The target is ADP-ribose pyrophosphatase from Candidatus Mancarchaeum acidiphilum: MISMRKYHSVKFDVVEEKVKLPNGTEYISSIVVHKPVAVIIPVLNGKILIERQYRHSPGGWMYELPAGFLQGKITLEGLAKKELHEETGYIADKLTFLFKAYAAPGTSTEMYYYYLAENFRKEKQHLEKYEIIKTRWTSIEQLLNMIKKNRITDGKTIIGILYYYNFCKVE

The starting design is a 63-residue minibinder: SDDDDDDWSDFAGAGFYTIQDFVDLAEQLRATISRNDDPEEIESIAEVYADVFENLFEDFLAQ

The site has two parts. The binder's N-terminal loop lays Trp8 and Phe11 against target Tyr63, between strand residues such as Arg52 and a helix bearing Gln142 and Met146. The binder's second helix crosses target Leu44, Tyr90, Phe120 and Trp137, a hydrophobic patch bordered by Lys122 and Arg136.

All structures and binding outcomes here are computed, not measured. Each trial makes its swaps in the parent sequence, the best binder so far.

## Trial 1: D10E and Q28H

Binder Asp10 hydrogen-bonds to target Tyr63, touches Met146 and pairs with Arg151, while Gln28, in the binder's first helix, rests on target Asn45. The variant is a better predicted binder, and both swaps are kept. Glu10 preserves the old contacts, His28 adds target Leu44, and binder Ala14 gains a backbone hydrogen bond to target Asn145. Either swap could be responsible.

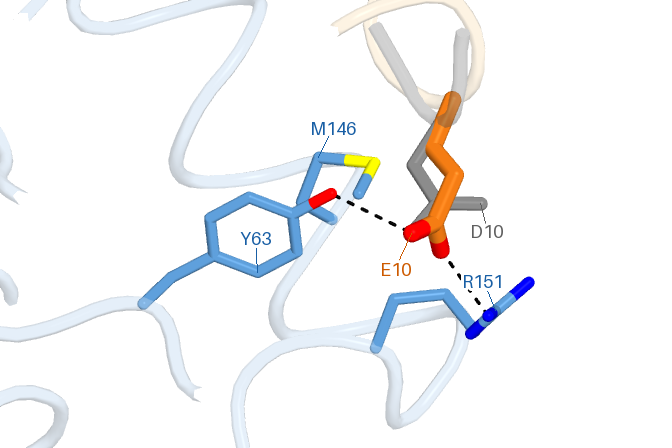
D10E beside target Tyr63, Met146 and Arg151, with the old side chain gray, the new one orange and target residues blue. Each close-up shows one of several predicted models, with close polar atoms joined by dashes; the text follows the consensus of the predictions, so the two can differ.

## Trial 2: Y49I

Tyr49, in the binder's second helix, leans against target Leu44. Isoleucine here makes a far poorer predicted binder. No reliable pose emerges; perhaps the shorter, branched side chain cannot cover the leucine as the ring does.

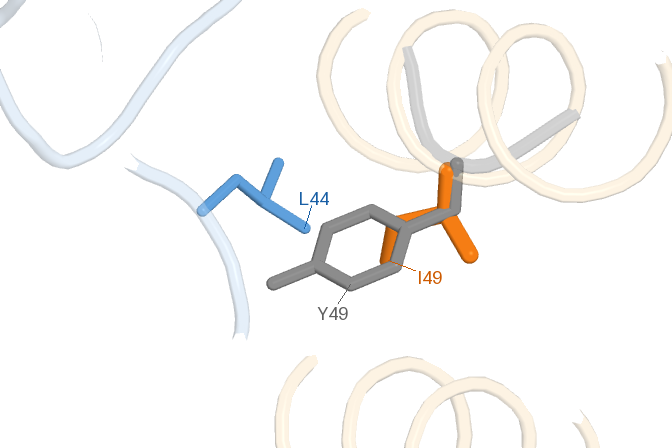
Y49I beside target Leu44.

## Trial 3: E43A

Glu43, in the same helix, forms a salt bridge with target Lys124. Predicted binding is about the same, and the parent sequence stays. Ala43 makes no lasting contact, suggesting that the bridge contributes little.

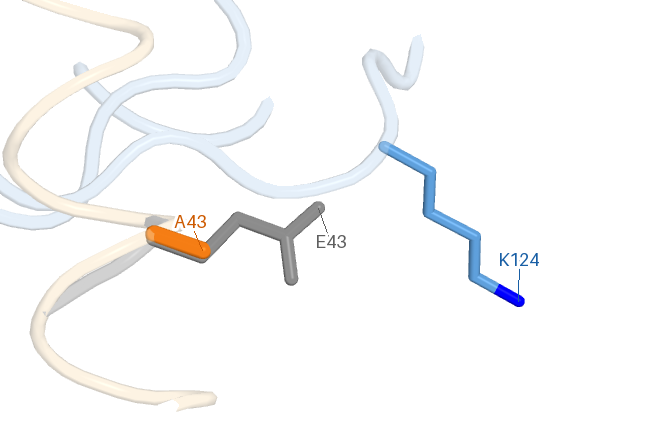
E43A beside target Lys124.

## Trial 4: D51W

From the second helix, Asp51 hydrogen-bonds to target Tyr90 and pairs with Lys122. The result is a far poorer predicted binder, with no dependable placement. Tryptophan lacks the carboxylate that serves both partners, which probably matters.

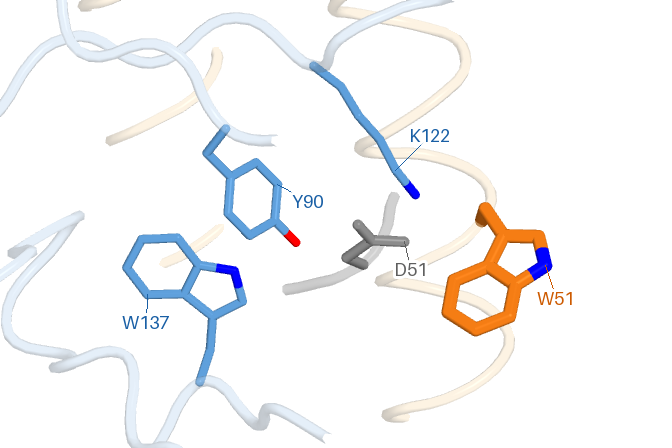
D51W laid onto the parent's pose, with target Tyr90, Lys122 and Trp137.

## Trial 5: V48W and E58W

Along that helix, Val48 nestles among target Tyr90, Phe120, Arg121, Lys122 and Trp137, and binder Glu58 pairs with target Arg136. Together the swaps give a far poorer predicted binder. Its pose is uncertain. Tryptophan may overfill the valine's niche, but a charge is removed too.

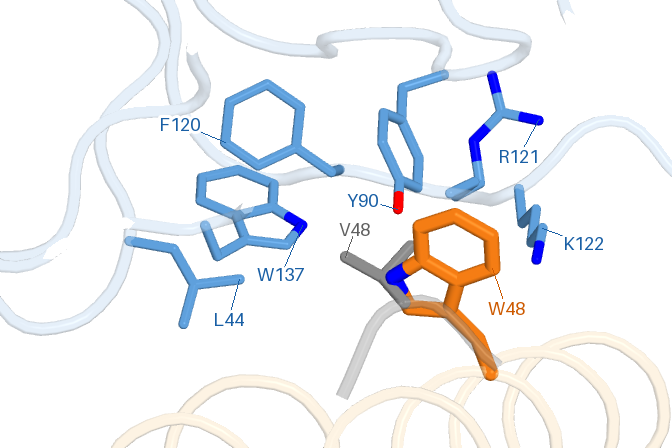
V48W laid onto the parent's pose, among target Tyr90, Phe120 and Trp137.

## Trial 6: A14S, V48S and E58N

Ala14, in the binder's loop, touches target Gln142 and bonds through its backbone to Asn145; binder Val48 fills its niche and Glu58 meets target Arg136. This is a much poorer predicted binder that cannot be placed reliably. Serine may be too small and polar for the niche, though the effects cannot be separated.

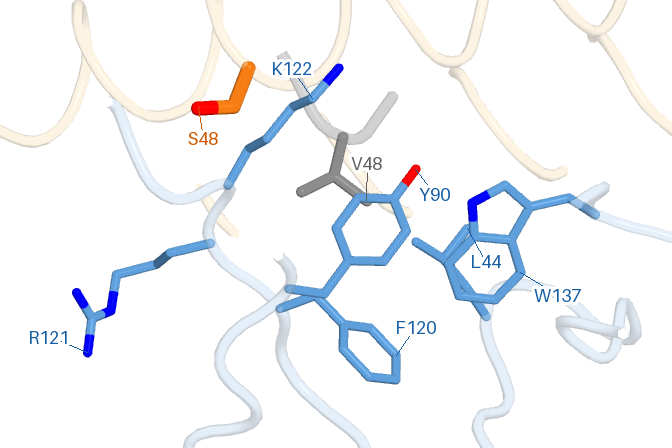
V48S laid onto the parent's pose, among target Tyr90, Phe120 and Trp137.

## Trial 7: S44I

Ser44, in the binder's second helix, shares a backbone-to-backbone hydrogen bond with target Lys122. The swap yields a far poorer predicted binder without a settled pose. That bond requires the chains to approach closely, which a bulky, branched side chain plausibly prevents.

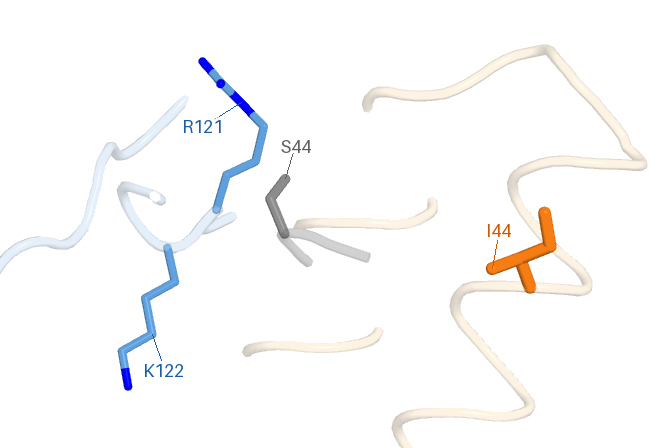
S44I laid onto the parent's pose, beside target Arg121 and Lys122.

## Trial 8: F11S, E41V and V48I

Binder Phe11 lies against target Tyr63, Thr138, Gln142, Leu143 and Met146. Binder Glu41 touches target Arg121 near the like-charged Asp93, and binder Val48 occupies its niche. The combination is a far poorer predicted binder, and its position is unresolved. Losing the well-embedded phenyl ring is a likely cause, although the other swaps may contribute.

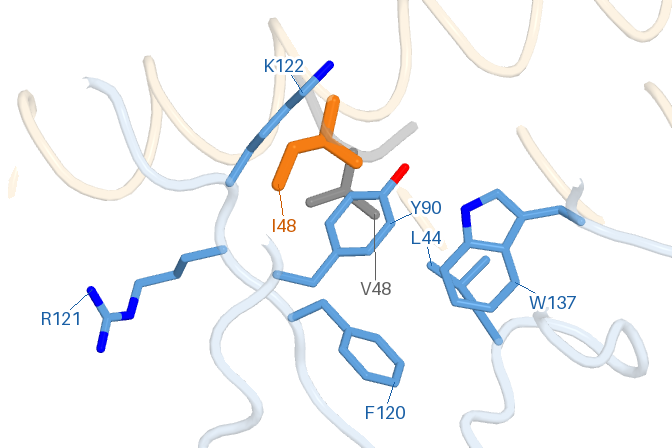
V48I laid onto the parent's pose, among target Tyr90, Phe120 and Trp137.

## Trial 9: A14L

Binder Ala14 touches target Gln142, and its backbone bonds to Asn145. Leucine makes a better predicted binder and enters the parent sequence. It retains that bond and spreads across target Gln142, Asn145, Met146 and Lys149, probably burying helix surface that a methyl group cannot reach.

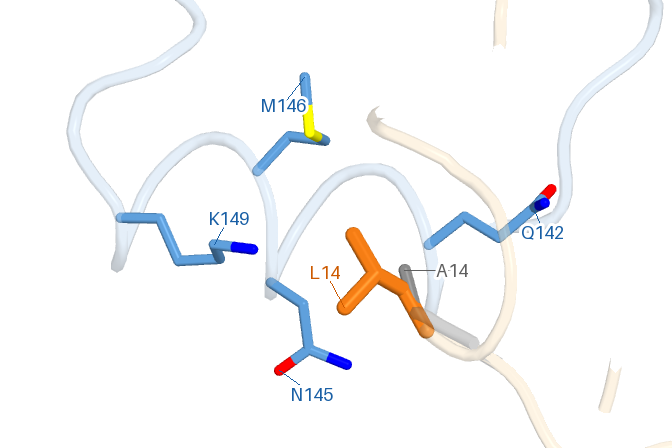
A14L beside target Gln142, Asn145, Met146 and Lys149.

## Trial 10: N55Q

Asn55, in the binder's second helix, rests on target Arg136 and bonds to it through its own backbone, while its side chain bonds to the backbone of target Trp137. With glutamine, the design is a poorer predicted binder. Gln55 touches both residues and keeps the Trp137 bond but loses the one to Arg136. The extra methylene may upset the spacing between helix and strand.

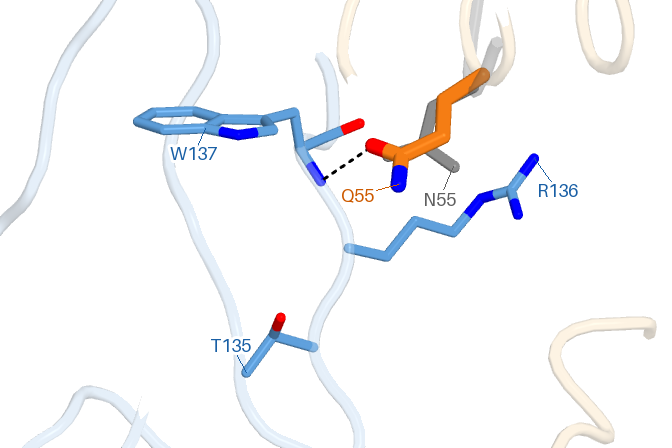
N55Q beside target Thr135, Arg136 and Trp137.

## Trial 11: G15A, I45H and N55H

In the binder, Gly15 grazes target Glu141 and Gln142, Ile45 touches target Arg121, and Asn55 bonds to target Arg136 and Trp137. A far poorer predicted binder results. Ala15 makes firmer contact and His45 bonds to the backbone of target Phe120, but His55 loses the Arg136 bond, and binder Phe16 loses its backbone bond to target Glu141. These losses may outweigh the gains.

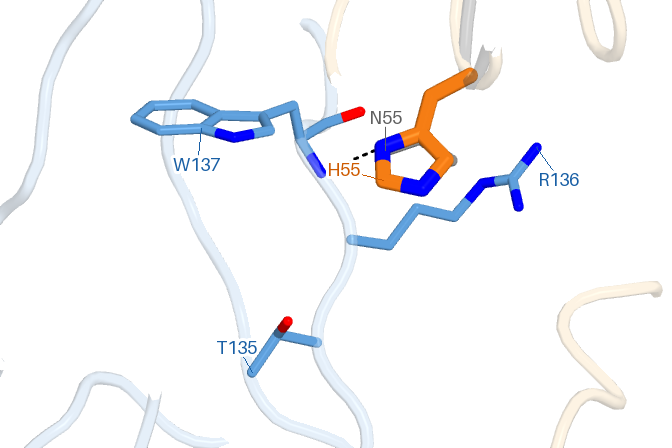
N55H beside target Thr135, Arg136 and Trp137.

## Trial 12: N55L

Binder Asn55 hydrogen-bonds to both target Arg136 and Trp137. The leucine variant is a far poorer predicted binder, lacking a trustworthy pose. Leucine is similar in size but its side chain cannot hydrogen-bond, so polarity appears to matter here along with length.

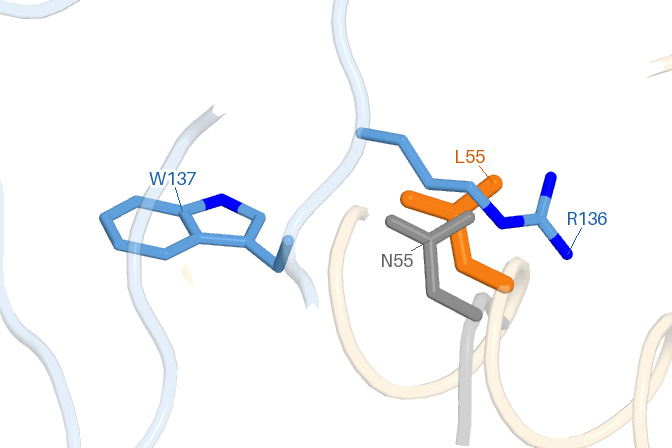
N55L laid onto the parent's pose, beside target Arg136 and Trp137.

## Trial 13: D4W, N55W and D59E

The backbone of binder Asp4 bonds to target Arg52. Binder Asn55 holds target Arg136 and Trp137, and binder Asp59 pairs with target Arg136 and bonds to Gln142. The swaps produce a much poorer predicted binder. Both tryptophans pack broadly and Glu59 keeps the salt bridge, but the hydrogen bonds at all three positions disappear. Added surface seems a weak substitute for them.

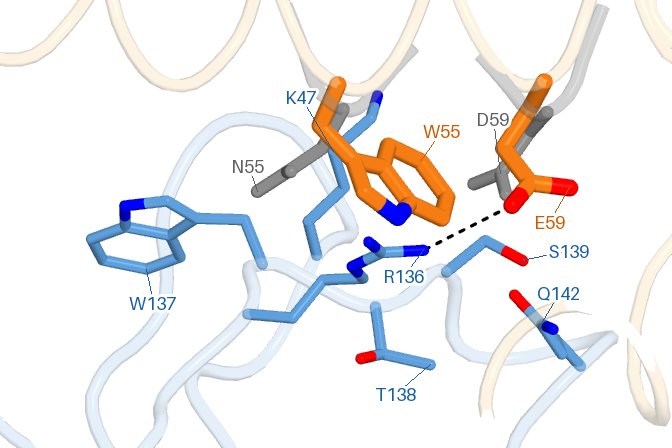
N55W and D59E near target Lys47, Arg136, Trp137 and Gln142.

## Trial 14: W8K, G15H and D24H

Binder Trp8 sits among target Ile50, Arg52, Tyr63 and Lys134 through Arg136. Binder Gly15 skims target Glu141 and Gln142, and binder Asp24 skims target Asn45. This variant is a far poorer predicted binder. His15 meets Glu141 and His24 remains marginal, while Lys8 finds no stable partner and the loop loses contacts with target Arg52 and Trp61. The indole probably anchors that stretch.

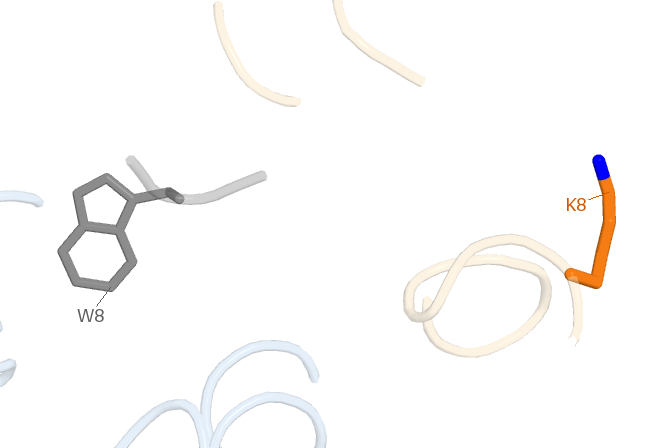
W8K with the old binder laid onto the new pose, and no target residue near enough to draw.

## Trial 15: F11Y, D51G and L56V

Binder Phe11 lies between target Tyr63 and the Gln142 helix, Asp51 engages target Tyr90 and Lys122, and Leu56 brushes target Lys47. Changing all three gives a far poorer predicted binder with no clear pose. A buried hydroxyl, a missing carboxylate or a helix loosened by glycine could each explain it.

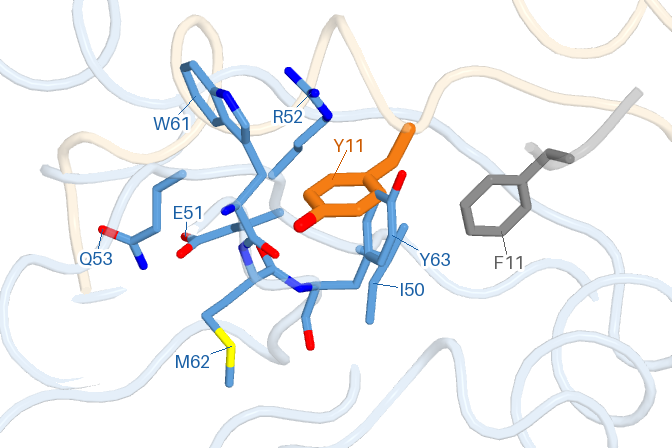
F11Y laid onto the parent's pose, with target residues including Arg52, Trp61 and Tyr63.

## Trial 16: D51L

Binder Asp51 has polar links to target Tyr90 and Lys122. Leucine leaves the design a far poorer predicted binder. It merely touches Lys122, and contacts of binder Val48 with target Trp137 and binder Val52 with target Lys47 lapse. As with tryptophan, the likely problem is the absent carboxylate, which may help seat the helix.

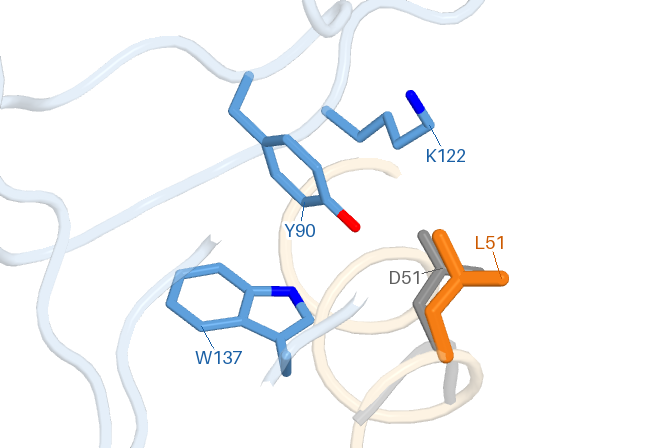
D51L beside target Tyr90, Lys122 and Trp137.

## Trial 17: E43D and V48L

Binder Glu43 now only grazes target Lys124, while binder Val48 remains in its niche. The pair makes a much poorer predicted binder. Asp43 has no persistent contact, and Leu48 reaches target Leu44 but leaves Arg121 and Lys122. Since alanine is tolerated at position 43, a misfitting leucine is the likelier cause.

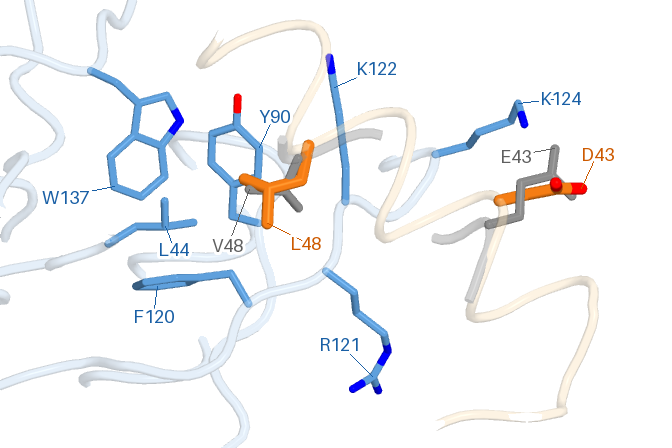
V48L and E43D near target Leu44, Tyr90, Phe120, Lys124 and Trp137.

## Trial 18: W8D, F11Q and G15Y

Binder Trp8 and Phe11 both press on target Tyr63 and its surroundings, and binder Gly15 lies lightly by target Glu141 and Gln142. The outcome is a far poorer predicted binder. Tyr15 touches Glu141, but Asp8 scarcely reaches target Arg151, Gln11 holds nothing steadily, and loop contacts with target Arg52 and Trp61 are lost. Polar side chains apparently cannot replace the two rings.

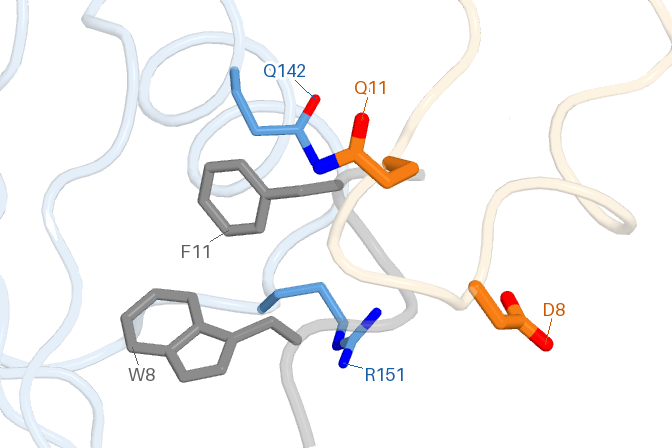
W8D and F11Q with target Gln142 and Arg151, the old binder laid onto the new pose.

## Trial 19: E10D, E41R and S44G

Binder Glu10 contacts target Tyr63, Met146 and Arg151. Binder Glu41 has no steady partner, and Ser44 shares its backbone bond with target Lys122. The variant is a better predicted binder, and all three swaps are kept. Asp10 trades the Arg151 salt bridge for packing and a backbone hydrogen bond, Arg41 pairs with target Asp93 despite the nearby target Arg121, and Gly44 keeps the Lys122 bond. The new charge pair and an easier close approach may both help, but no swap is tested alone.

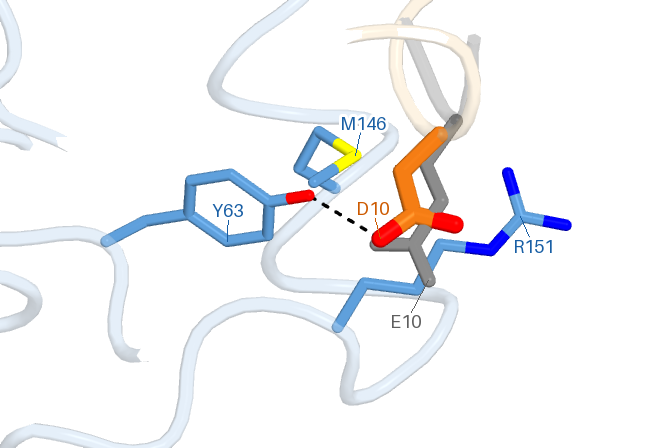
E10D beside target Tyr63, Met146 and Arg151.

## What the target wants

The best design comes from trial 19. It differs from the start by A14L, Q28H, E41R and S44G, and is a far better predicted binder.

Its sequence is: SDDDDDDWSDFAGLGFYTIQDFVDLAEHLRATISRNDDPERIEGIAEVYADVFENLFEDFLAQ

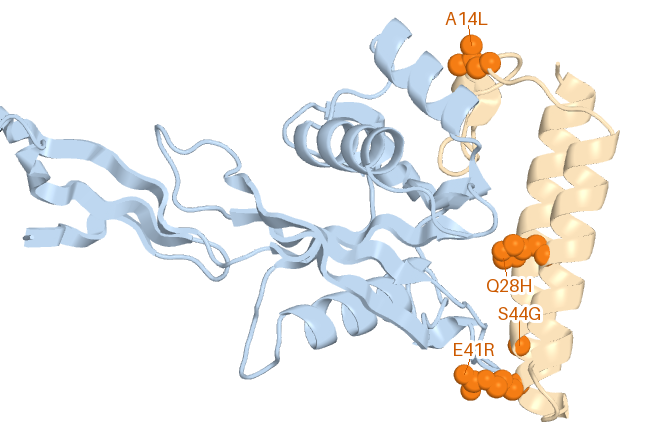
The final complex, with the target pale blue, the binder pale orange and side chains that differ from the start as orange spheres.

In the binder's loop, the predictions favor aromatic Trp8 and Phe11 around target Tyr63, although both are changed only alongside other residues. Leucine at position 14, covering the target helix, is the one gain traced to a single swap. Position 10 accepts either acidic residue.

Along the binder's second helix, they favor a small residue at 44, tyrosine at 49, aspartate at 51 for target Tyr90 and Lys122, and asparagine at 55 for target Arg136 and Trp137. Valine at 48, arginine at 41 and, in the first helix, histidine at 28 have support only from combined swaps. The glutamate at 43 appears dispensable.

The predictions disfavor making the loop's aromatic anchors polar, adding bulk at 44, reshaping 48, and exchanging the hydrogen-bonding groups at 51 and 55 for hydrophobic ones. Extra size seems to pay where it reaches unused surface and leaves the existing hydrogen bonds intact.